Researcher: The target is 5-formyltetrahydrofolate cyclo-ligase, an enzyme of folate metabolism, from Pseudomonadota. The site combines a basic helix near the N-terminus with loops and strands rich in aromatic residues. The binder is a nanobody, and numbering is sequential along each chain.

Target: MKTVRKEKKSARLSMSNAVVGEKSSIIIKNLLKLNYLDEGNKVAAFYSFQNEPETKKLIKHLWSKEKGVYLPVTHEGSLRFFNYHSDSQLLINRFGIKEPDIDQAEEIQIQSIDIILMPLVAFDHSCNRIGMGSGFYDKALSALDDSKNRTHLIGLAYDFQKVEEIKPNKWDIPLDCIVTEKKVYHS

Starting nanobody: QVKLQESGGGLVQPGGSLRLSCASSVPLSFFGRMGWYRQAPGKQRELVAGINIVGITDYADSVKGRFTISRDDAKNTVFLQMNSLTTEDTAVYYCNAAEVDAYDIEEYWGQGTQVTVSS

Predicted structure:
Amino acid sequence: MKTVRKEKKSARLSMSNAVVGEKSSIIIKNLLKLNYLDEGNKVAAFYSFQNEPETKKLIKHLWSKEKGVYLPVTHEGSLRFFNYHSDSQLLINRFGIKEPDIDQAEEIQIQSIDIILMPLVAFDHSCNRIGMGSGFYDKALSALDDSKNRTHLIGLAYDFQKVEEIKPNKWDIPLDCIVTEKKVYHS
Amino acid sequence: QVKLQESGGGLVQPGGSLRLSCASSVPLSFFGRMGWYRQAPGKQRELVAGINIVGITDYADSVKGRFTISRDDAKNTVFLQMNSLTTEDTAVYYCNAAEVDAYDIEEYWGQGTQVTVSS
Repeated sequence: MKTVRKEKKSARLSMSNAVVGEKSSIIIKNLLKLNYLDEGNKVAAFYSFQNEPETKKLIKHLWSKEKGVYLPVTHEGSLRFFNYHSDSQLLINRFGIKEPDIDQAEEIQIQSIDIILMPLVAFDHSCNRIGMGSGFYDKALSALDDSKNRTHLIGLAYDFQKVEEIKPNKWDIPLDCIVTEKKVYHS
Repeated sequence: QVKLQESGGGLVQPGGSLRLSCASSVPLSFFGRMGWYRQAPGKQRELVAGINIVGITDYADSVKGRFTISRDDAKNTVFLQMNSLTTEDTAVYYCNAAEVDAYDIEEYWGQGTQVTVSS
């Protein structure tokens, strides 16, 4: 698993800006065909880091539809989500990731989010993900109550990040679907 | 299989200079942040300097103006230029790198290099 993860990361990092932009545009198009974003009002996205799928155009689209947009912030060993307005400024954290200023932005509880869009390193046909030891998304998602959970969990990835089979840990949370430039995988 | 190898430590007189190097077995673009930490005998390991992938640096107050962190992506190497050294800078210096992917974090450490400042 660690070797496969590093191979997929190396392949991602080798992509040119042009290829990242082209594939990201297709991923967003495929995502928008699913109608999840038409029905949900509060959307957690992410700001692309190190050739992850670009989300800036998606975020602008969500603002144009008057949706609430939220971005993750790592804080005290967990992920928390904060509002990102069209007139907001992002800070760059110590790792180089753009994030909301927690002193200015409003936090949302994860249970109030309708759709969570997340990056990933590698995935399988059942929408399982490979992580690194911290597991920050899985920790944050563990707060969702299964009996009341209406939050859709969607991964954005490149199709080359697919692997044949992932054996999930007990605490790992599979996604509802994963959208790539080639297809949508459903759990 | 990420490996970090420090070099450039040694004995130096007060007021002198040293340049530490940390060679990475993978491209520096693999990490979101690299840095130098130090640990003196009987003390906790402390941050000395950090540099992230976009080139933003930070320094401990005790070294500001004397130490400079830099990176050379072509050589897969991070440097710490240490000037105006004092005996308080005597420590084992460790290279640290943080890999960030999908908001998950994994850290890597070198074995350390001794810096001794004494008359």

Modeller: The structures and binding changes we discuss are all predictions, not measurements. Mutated residues are the nanobody's, and the partners they touch are the target's. Each trial is compared with the reference, the best design so far.

Researcher: Take Ile105Leu with Glu106Gln, in CDR3. Ile105 rests on Phe95 and Phe136, and Glu106 forms salt bridges with Lys2 and Arg5. What happens?

Modeller: The pair is predicted to be neutral, so the reference stays. Leucine keeps isoleucine's contacts, while glutamine trades the salt bridges for packing on Met132, suggesting that this charge is dispensable.

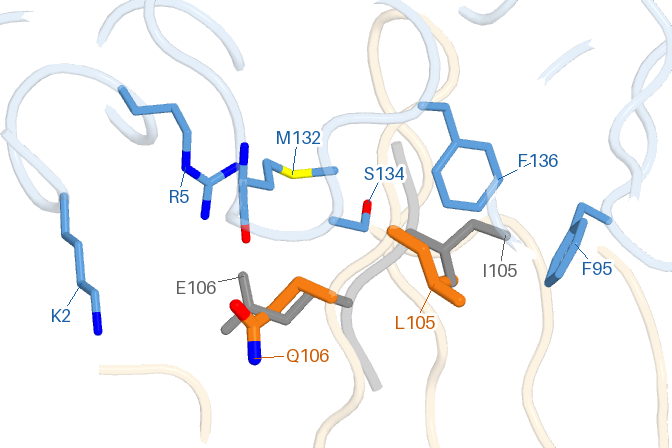
Ile105Leu and Glu106Gln near target Arg5, Phe95 and Phe136, with old side chains gray, new ones orange and target residues blue. Only one of the repeated predictions is pictured each time, with dashes for its possible hydrogen bonds; only those that persist from model to model count as bonds in the text.

Researcher: And Asp101Ala with Ile105Glu? Asp101 pairs with Arg12 and touches Lys9, Val121 and Met132, close to the like-charged Glu52. Ile105 has its phenylalanine partners.

Modeller: Predicted affinity is far lower. No reliable pose emerges, so any explanation is tentative, but a charge probably suits those aromatic rings poorly.

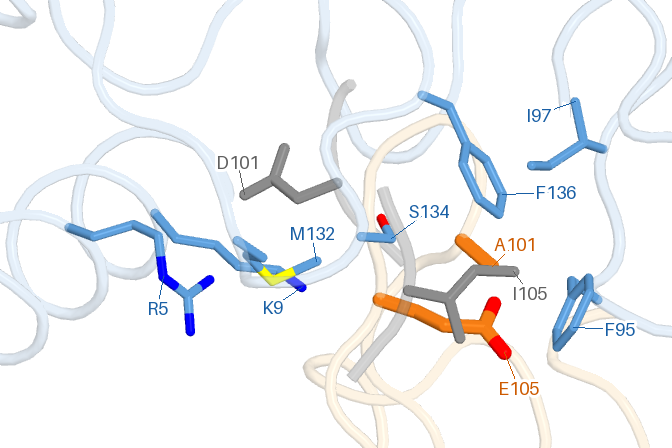
Asp101Ala and Ile105Glu overlaid on the earlier design's pose, near target Lys9, Phe95 and Phe136.

Researcher: What about Phe30Val with Asp101Ser? Phe30, in CDR1, lies against Lys6 and Lys9, and Asp101 pairs with Arg12.

Modeller: This is expected to be a much weaker binder. Valine only grazes Lys9 and Gln50. Serine hydrogen-bonds to Arg12 but loses Val121, so it may be too small for this spot.

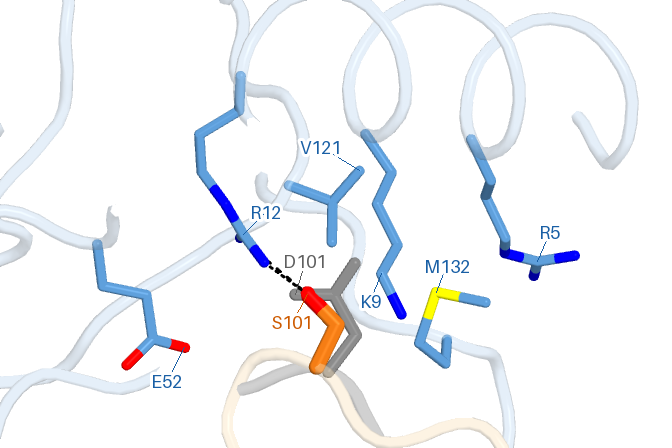
Asp101Ser among target Lys9, Arg12, Val121 and Met132.

Researcher: Next, Asp101Tyr with Tyr103Arg. Asp101 sits between Arg12 and Glu52, while Tyr103 fills a pocket lined by Phe46, Pro72, Leu79, Ile97, Pro119 and Tyr137.

Modeller: Predicted affinity is higher, and this becomes the reference. Tyr101 hydrogen-bonds to Arg5 and packs on it, Val121 and Met132. Arg103 retains part of the pocket packing, pairs with Glu52 and bonds to the Tyr47 backbone. Glu52 now faces a positive charge instead of a negative one, which plausibly helps, though the mutations' shares are unknown.

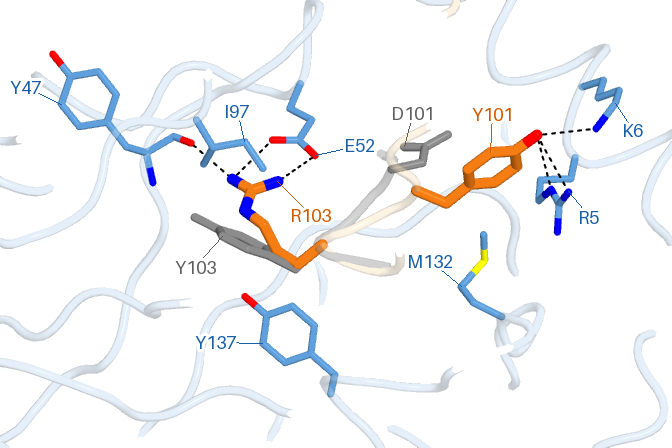
Tyr103Arg and Asp101Tyr with target Arg5, Tyr47, Glu52 and Tyr137.

Researcher: How do Ser29Lys, Phe30Val and Asp58Glu fare? Ser29's backbone bonds to Gln50, Phe30 leans on Lys6 and Lys9, and Asp58, in CDR2, has no lasting partner.

Modeller: The set is predicted to be beneficial, and all three carry forward. Lys29 keeps the backbone bond, Val30's backbone bonds to Lys9 and Gln50, and Glu58 pairs with Arg94, probably thanks to its longer reach. Val30 is evidently tolerable here, which casts suspicion on Ser101 in the earlier trial.

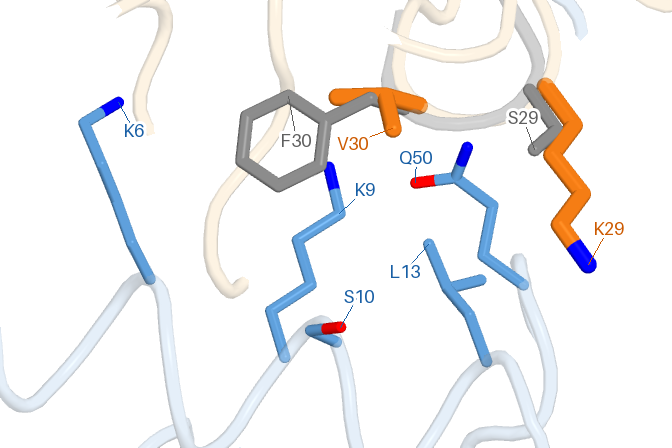
Phe30Val and Ser29Lys beside target Lys6, Lys9 and Gln50.

Researcher: Consider Tyr101Glu, Arg103Tyr and Glu107Asp. Tyr101 now touches Arg5, Lys6, Lys9 and Val121, Arg103 engages Glu52 and Tyr47, and Glu107 has no steady contact.

Modeller: Together they are computed to be unfavorable. Glu101 pairs with Lys9 and Arg12 but approaches Glu52, whose charge Tyr103 cannot offset despite packing in the pocket. That imbalance may be the cost. Asp107 finds no partner.

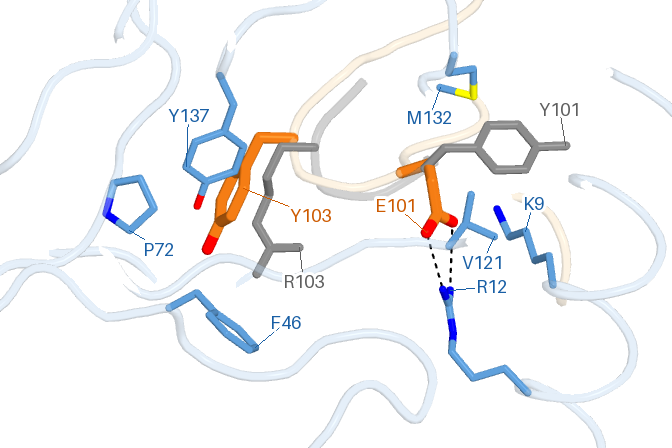
Arg103Tyr and Tyr101Glu with target Lys9, Arg12, Pro72 and Tyr137.

Researcher: And Glu58Asp with Tyr101Asp? Glu58 holds Arg94, and Tyr101 lies along the basic helix.

Modeller: Predicted affinity is lower. Asp58 loses Arg94, and Asp101 regains Arg12 but again neighbors Glu52. Either the shorter reach or the repulsion could be responsible.

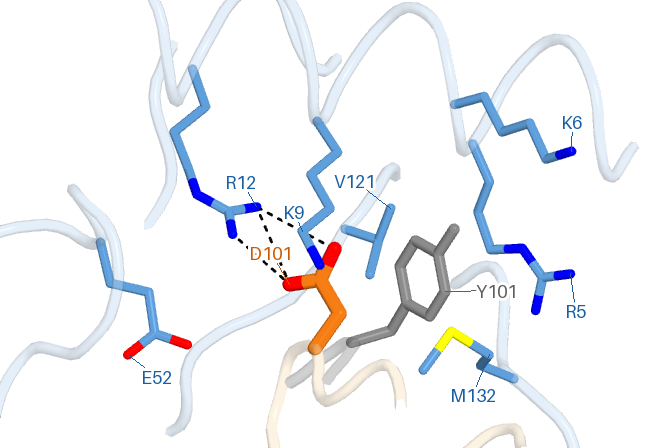
Tyr101Asp among target Lys9, Arg12, Glu52 and Val121.

Researcher: In CDR1, what of Gly32Ala with Arg33Leu? Gly32 just brushes Phe49, Phe95 and their neighbors. Arg33 rests on Phe95 and the like-charged Arg94.

Modeller: These are predicted to be helpful and enter the reference. Alanine's methyl group packs on Phe49 and Phe95, and leucine keeps the old packing without the charge. Better filling and less repulsion probably contribute.

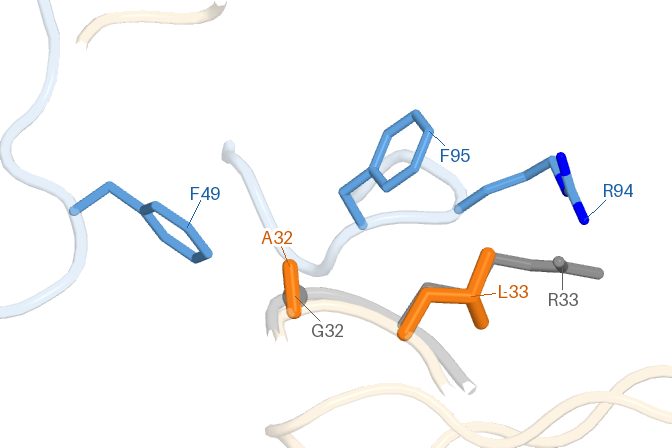
Gly32Ala and Arg33Leu against target Phe49, Arg94 and Phe95.

Researcher: Then Glu99Tyr with Tyr101Asp? Glu99 forms a salt bridge with Lys9, and Tyr101 packs on Arg5, Lys9 and Val121.

Modeller: That combination is predicted to be deleterious. Tyr99 touches Lys9 without complementing its charge, and Asp101 pairs with Arg12 close to Glu52. The acid seems better placed at 99 than at 101.

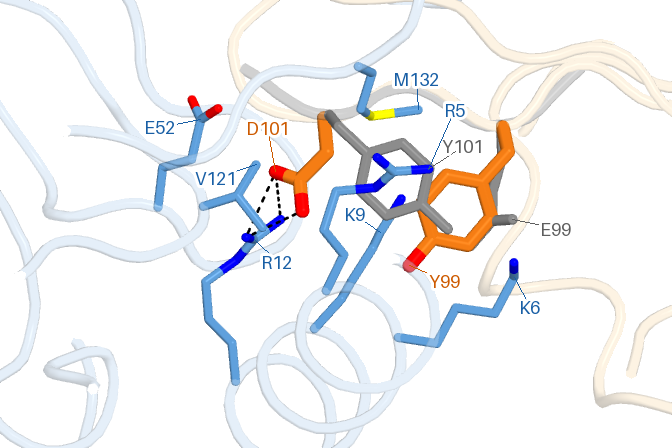
Tyr101Asp and Glu99Tyr near target Lys9, Arg12 and Glu52.

Researcher: What about Tyr101Trp with Asp104Leu? Tyr101 has those same contacts, while Asp104 sits against Gly135 and hydrogen-bonds to the Phe136 backbone.

Modeller: The pair is computed to be strongly unfavorable. Tryptophan leaves Arg5 for Lys8 and Arg12, and leucine hardly touches the target. Leucine cannot accept backbone hydrogen bonds, a likely cost, though tryptophan's bulk may also matter.

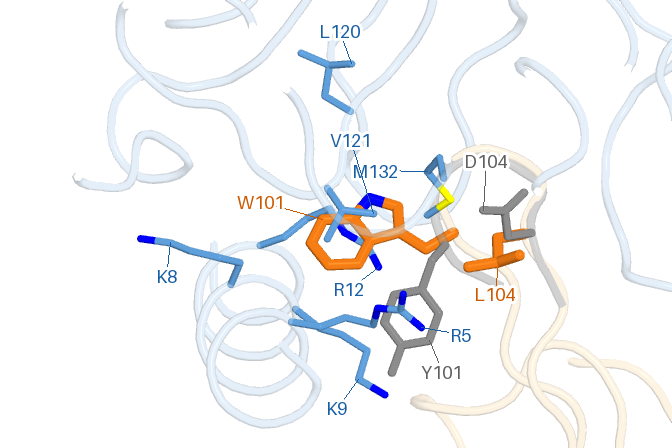
Tyr101Trp and Asp104Leu with target Arg5, Lys8, Arg12 and Met132.

Researcher: And Tyr101Phe with Tyr108Glu? Tyr101 lies against Arg5, Lys9 and Val121, and Tyr108 hydrogen-bonds to Lys6.

Modeller: They are predicted to be harmless, and the reference is unchanged. Phenylalanine keeps the packing and adds Lys6, while Glu108 has no stable partner. The ring at 101 apparently matters more than its hydroxyl.

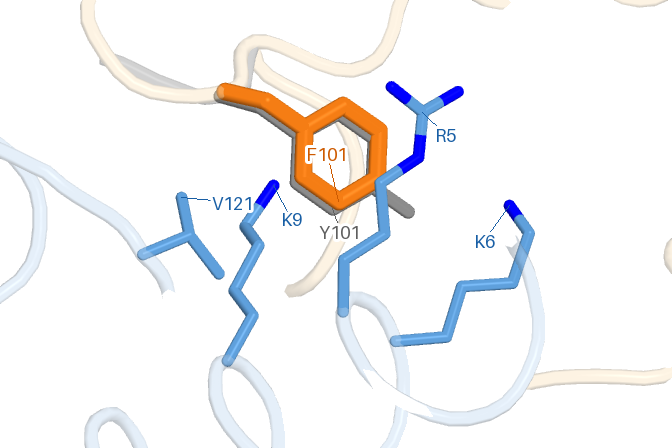
Tyr101Phe against target Arg5, Lys6, Lys9 and Val121.

Researcher: Now Glu99Asp, Tyr101Ile and Ile105Phe. Glu99 pairs with Lys9, Tyr101 lines the helix, and Ile105 touches both Phe95 and Phe136.

Modeller: The variant is expected to be a weaker binder. Asp99 keeps the salt bridge and Ile101 keeps the packing partners, but Phe105 loses Phe136. That loss, or the missing flat ring at 101, may explain it.

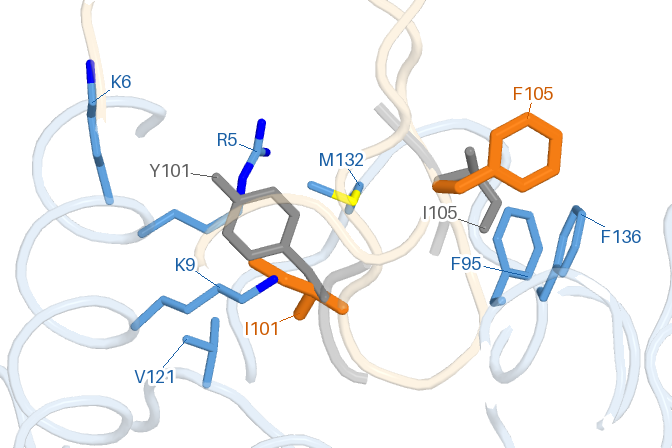
Tyr101Ile and Ile105Phe with target Arg5, Lys9, Phe95 and Phe136.

Researcher: How about Arg103Ile with Asp104Thr? Arg103 engages Glu52, Tyr47 and the pocket wall, and Asp104 bonds to the Phe136 backbone.

Modeller: Predicted affinity is much lower. Isoleucine packs on Leu79, Phe136 and Tyr137 but loses the polar partners, and threonine bonds to the Met132 and Gly133 backbone instead. Hydrophobic filling seems insufficient to replace the polar anchors.

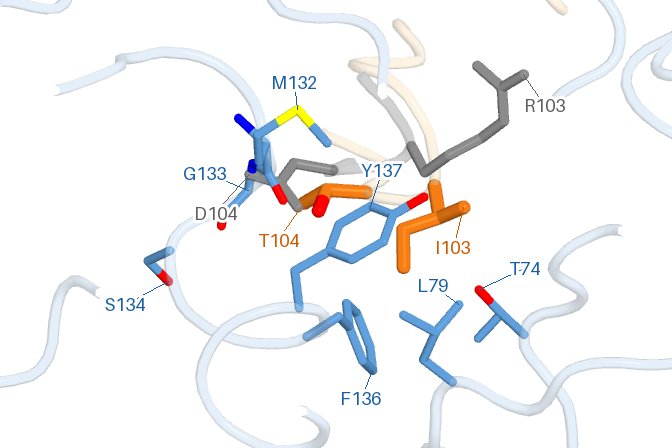
Arg103Ile and Asp104Thr near target Leu79, Gly133, Phe136 and Tyr137.

Researcher: Take Lys29Arg, Glu58Gln and Asp104Asn. Lys29's backbone bonds to Gln50, Glu58 pairs with Arg94, and Asp104 contacts Gly135 and Phe136.

Modeller: The set is predicted to be harmful. Arg29 adds contact with Leu13 and Asn104 keeps aspartate's contacts, but Gln58 loses Arg94. Removing the negative charge at 58, and perhaps at 104, is the likely cost.

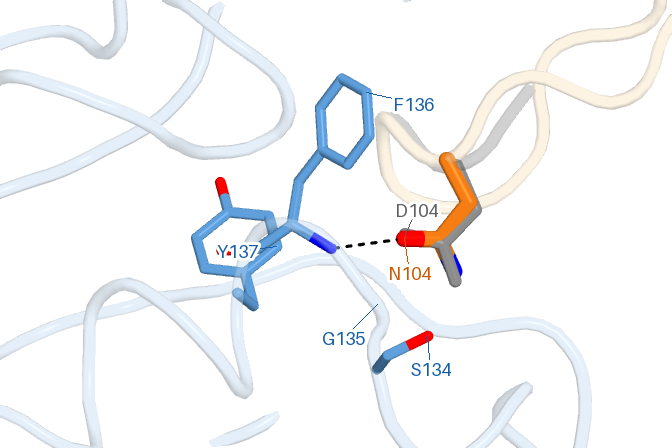
Asp104Asn beside target Ser134, Gly135, Phe136 and Tyr137.

Researcher: What do Leu33Arg, Tyr101Asp and Arg103Tyr do? Leu33 rests on Arg94 and Phe95, Tyr101 on the helix, and Arg103 pairs with Glu52.

Modeller: Predicted affinity is lower. Asp101 forms salt bridges with Arg5, Lys9 and Arg12, and Tyr103 packs widely. However, Arg33 faces Arg94, Asp101 neighbors Glu52, and the nanobody's Glu58 loses Arg94. Repulsion plausibly outweighs the new pairings.

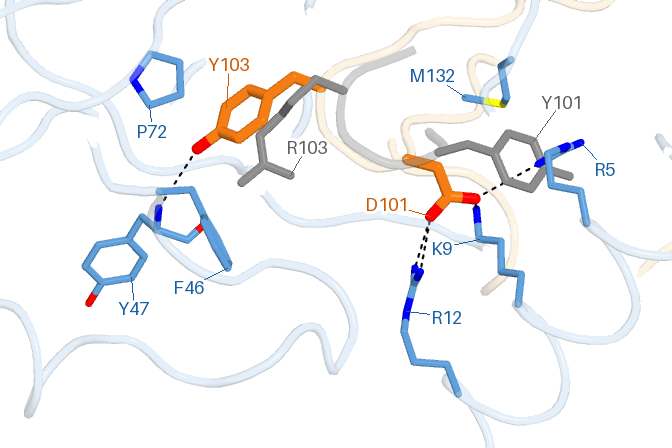
Arg103Tyr and Tyr101Asp with target Arg5, Lys9, Arg12, Phe46 and Tyr47.

Researcher: And Leu33Phe, Tyr101Met and Arg103Lys, from those same contacts?

Modeller: This is expected to be a far weaker binder. Phe33 keeps leucine's partners, and Met101 loses Arg5 while gaining Met132. Lys103 pairs with the target's Glu99, abandoning Glu52 and Tyr47. Charge alone may not replace arginine's reach and hydrogen bonding, although no mutation is isolated here.

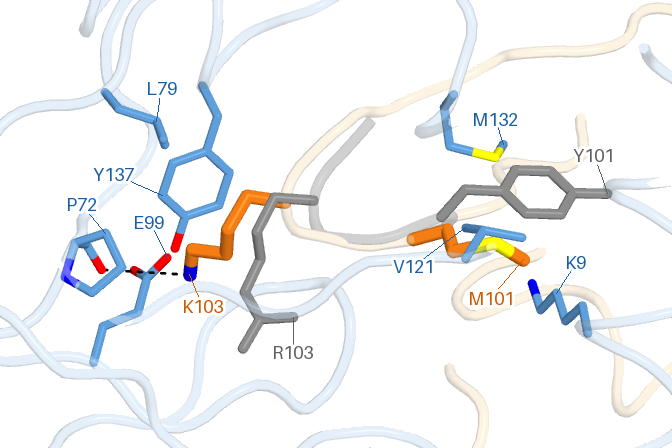
Arg103Lys and Tyr101Met with target Lys9, Glu99, Met132 and Tyr137.

Researcher: Which design is best overall?

Modeller: The one carrying Ser29Lys, Phe30Val, Gly32Ala, Arg33Leu, Asp58Glu, Asp101Tyr and Tyr103Arg. Its predicted affinity is far higher than the starting nanobody's, and its interface is modelled confidently.

Final nanobody: QVKLQESGGGLVQPGGSLRLSCASSVPLKVFALMGWYRQAPGKQRELVAGINIVGITEYADSVKGRFTISRDDAKNTVFLQMNSLTTEDTAVYYCNAAEVYARDIEEYWGQGTQVTVSS

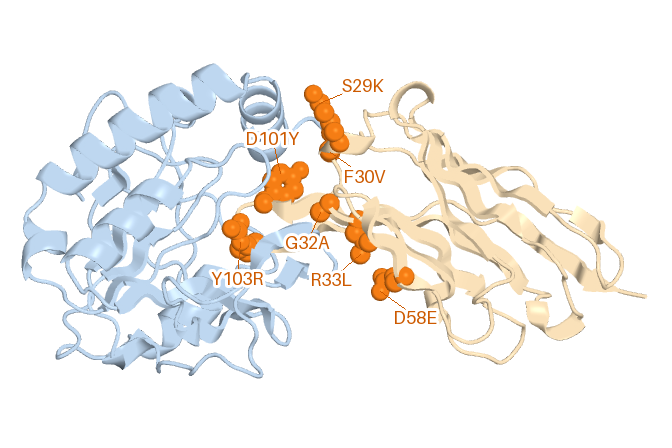
The final complex, target pale blue and nanobody pale orange, with side chains that differ from the start as orange spheres.

Researcher: So what does this target want from a binder?

Modeller: The mutations came in groups, so individual roles remain inferences. In CDR3, the predictions favor arginine at 103 for the target's Glu52 and Tyr47, and tyrosine or phenylalanine at 101 against the basic helix. They also favor an acid at 99 for Lys9, aspartate at 104 for the Phe136 backbone, and isoleucine or leucine at 105. Around the target's Phe49, Arg94 and Phe95, they favor alanine at 32, leucine at 33 and glutamate at 58. Positions 106 and 108 look tolerant. The predictions argue against a positive charge at 33, an acidic or small residue at 101, losing arginine at 103, and a hydrophobic side chain at 104.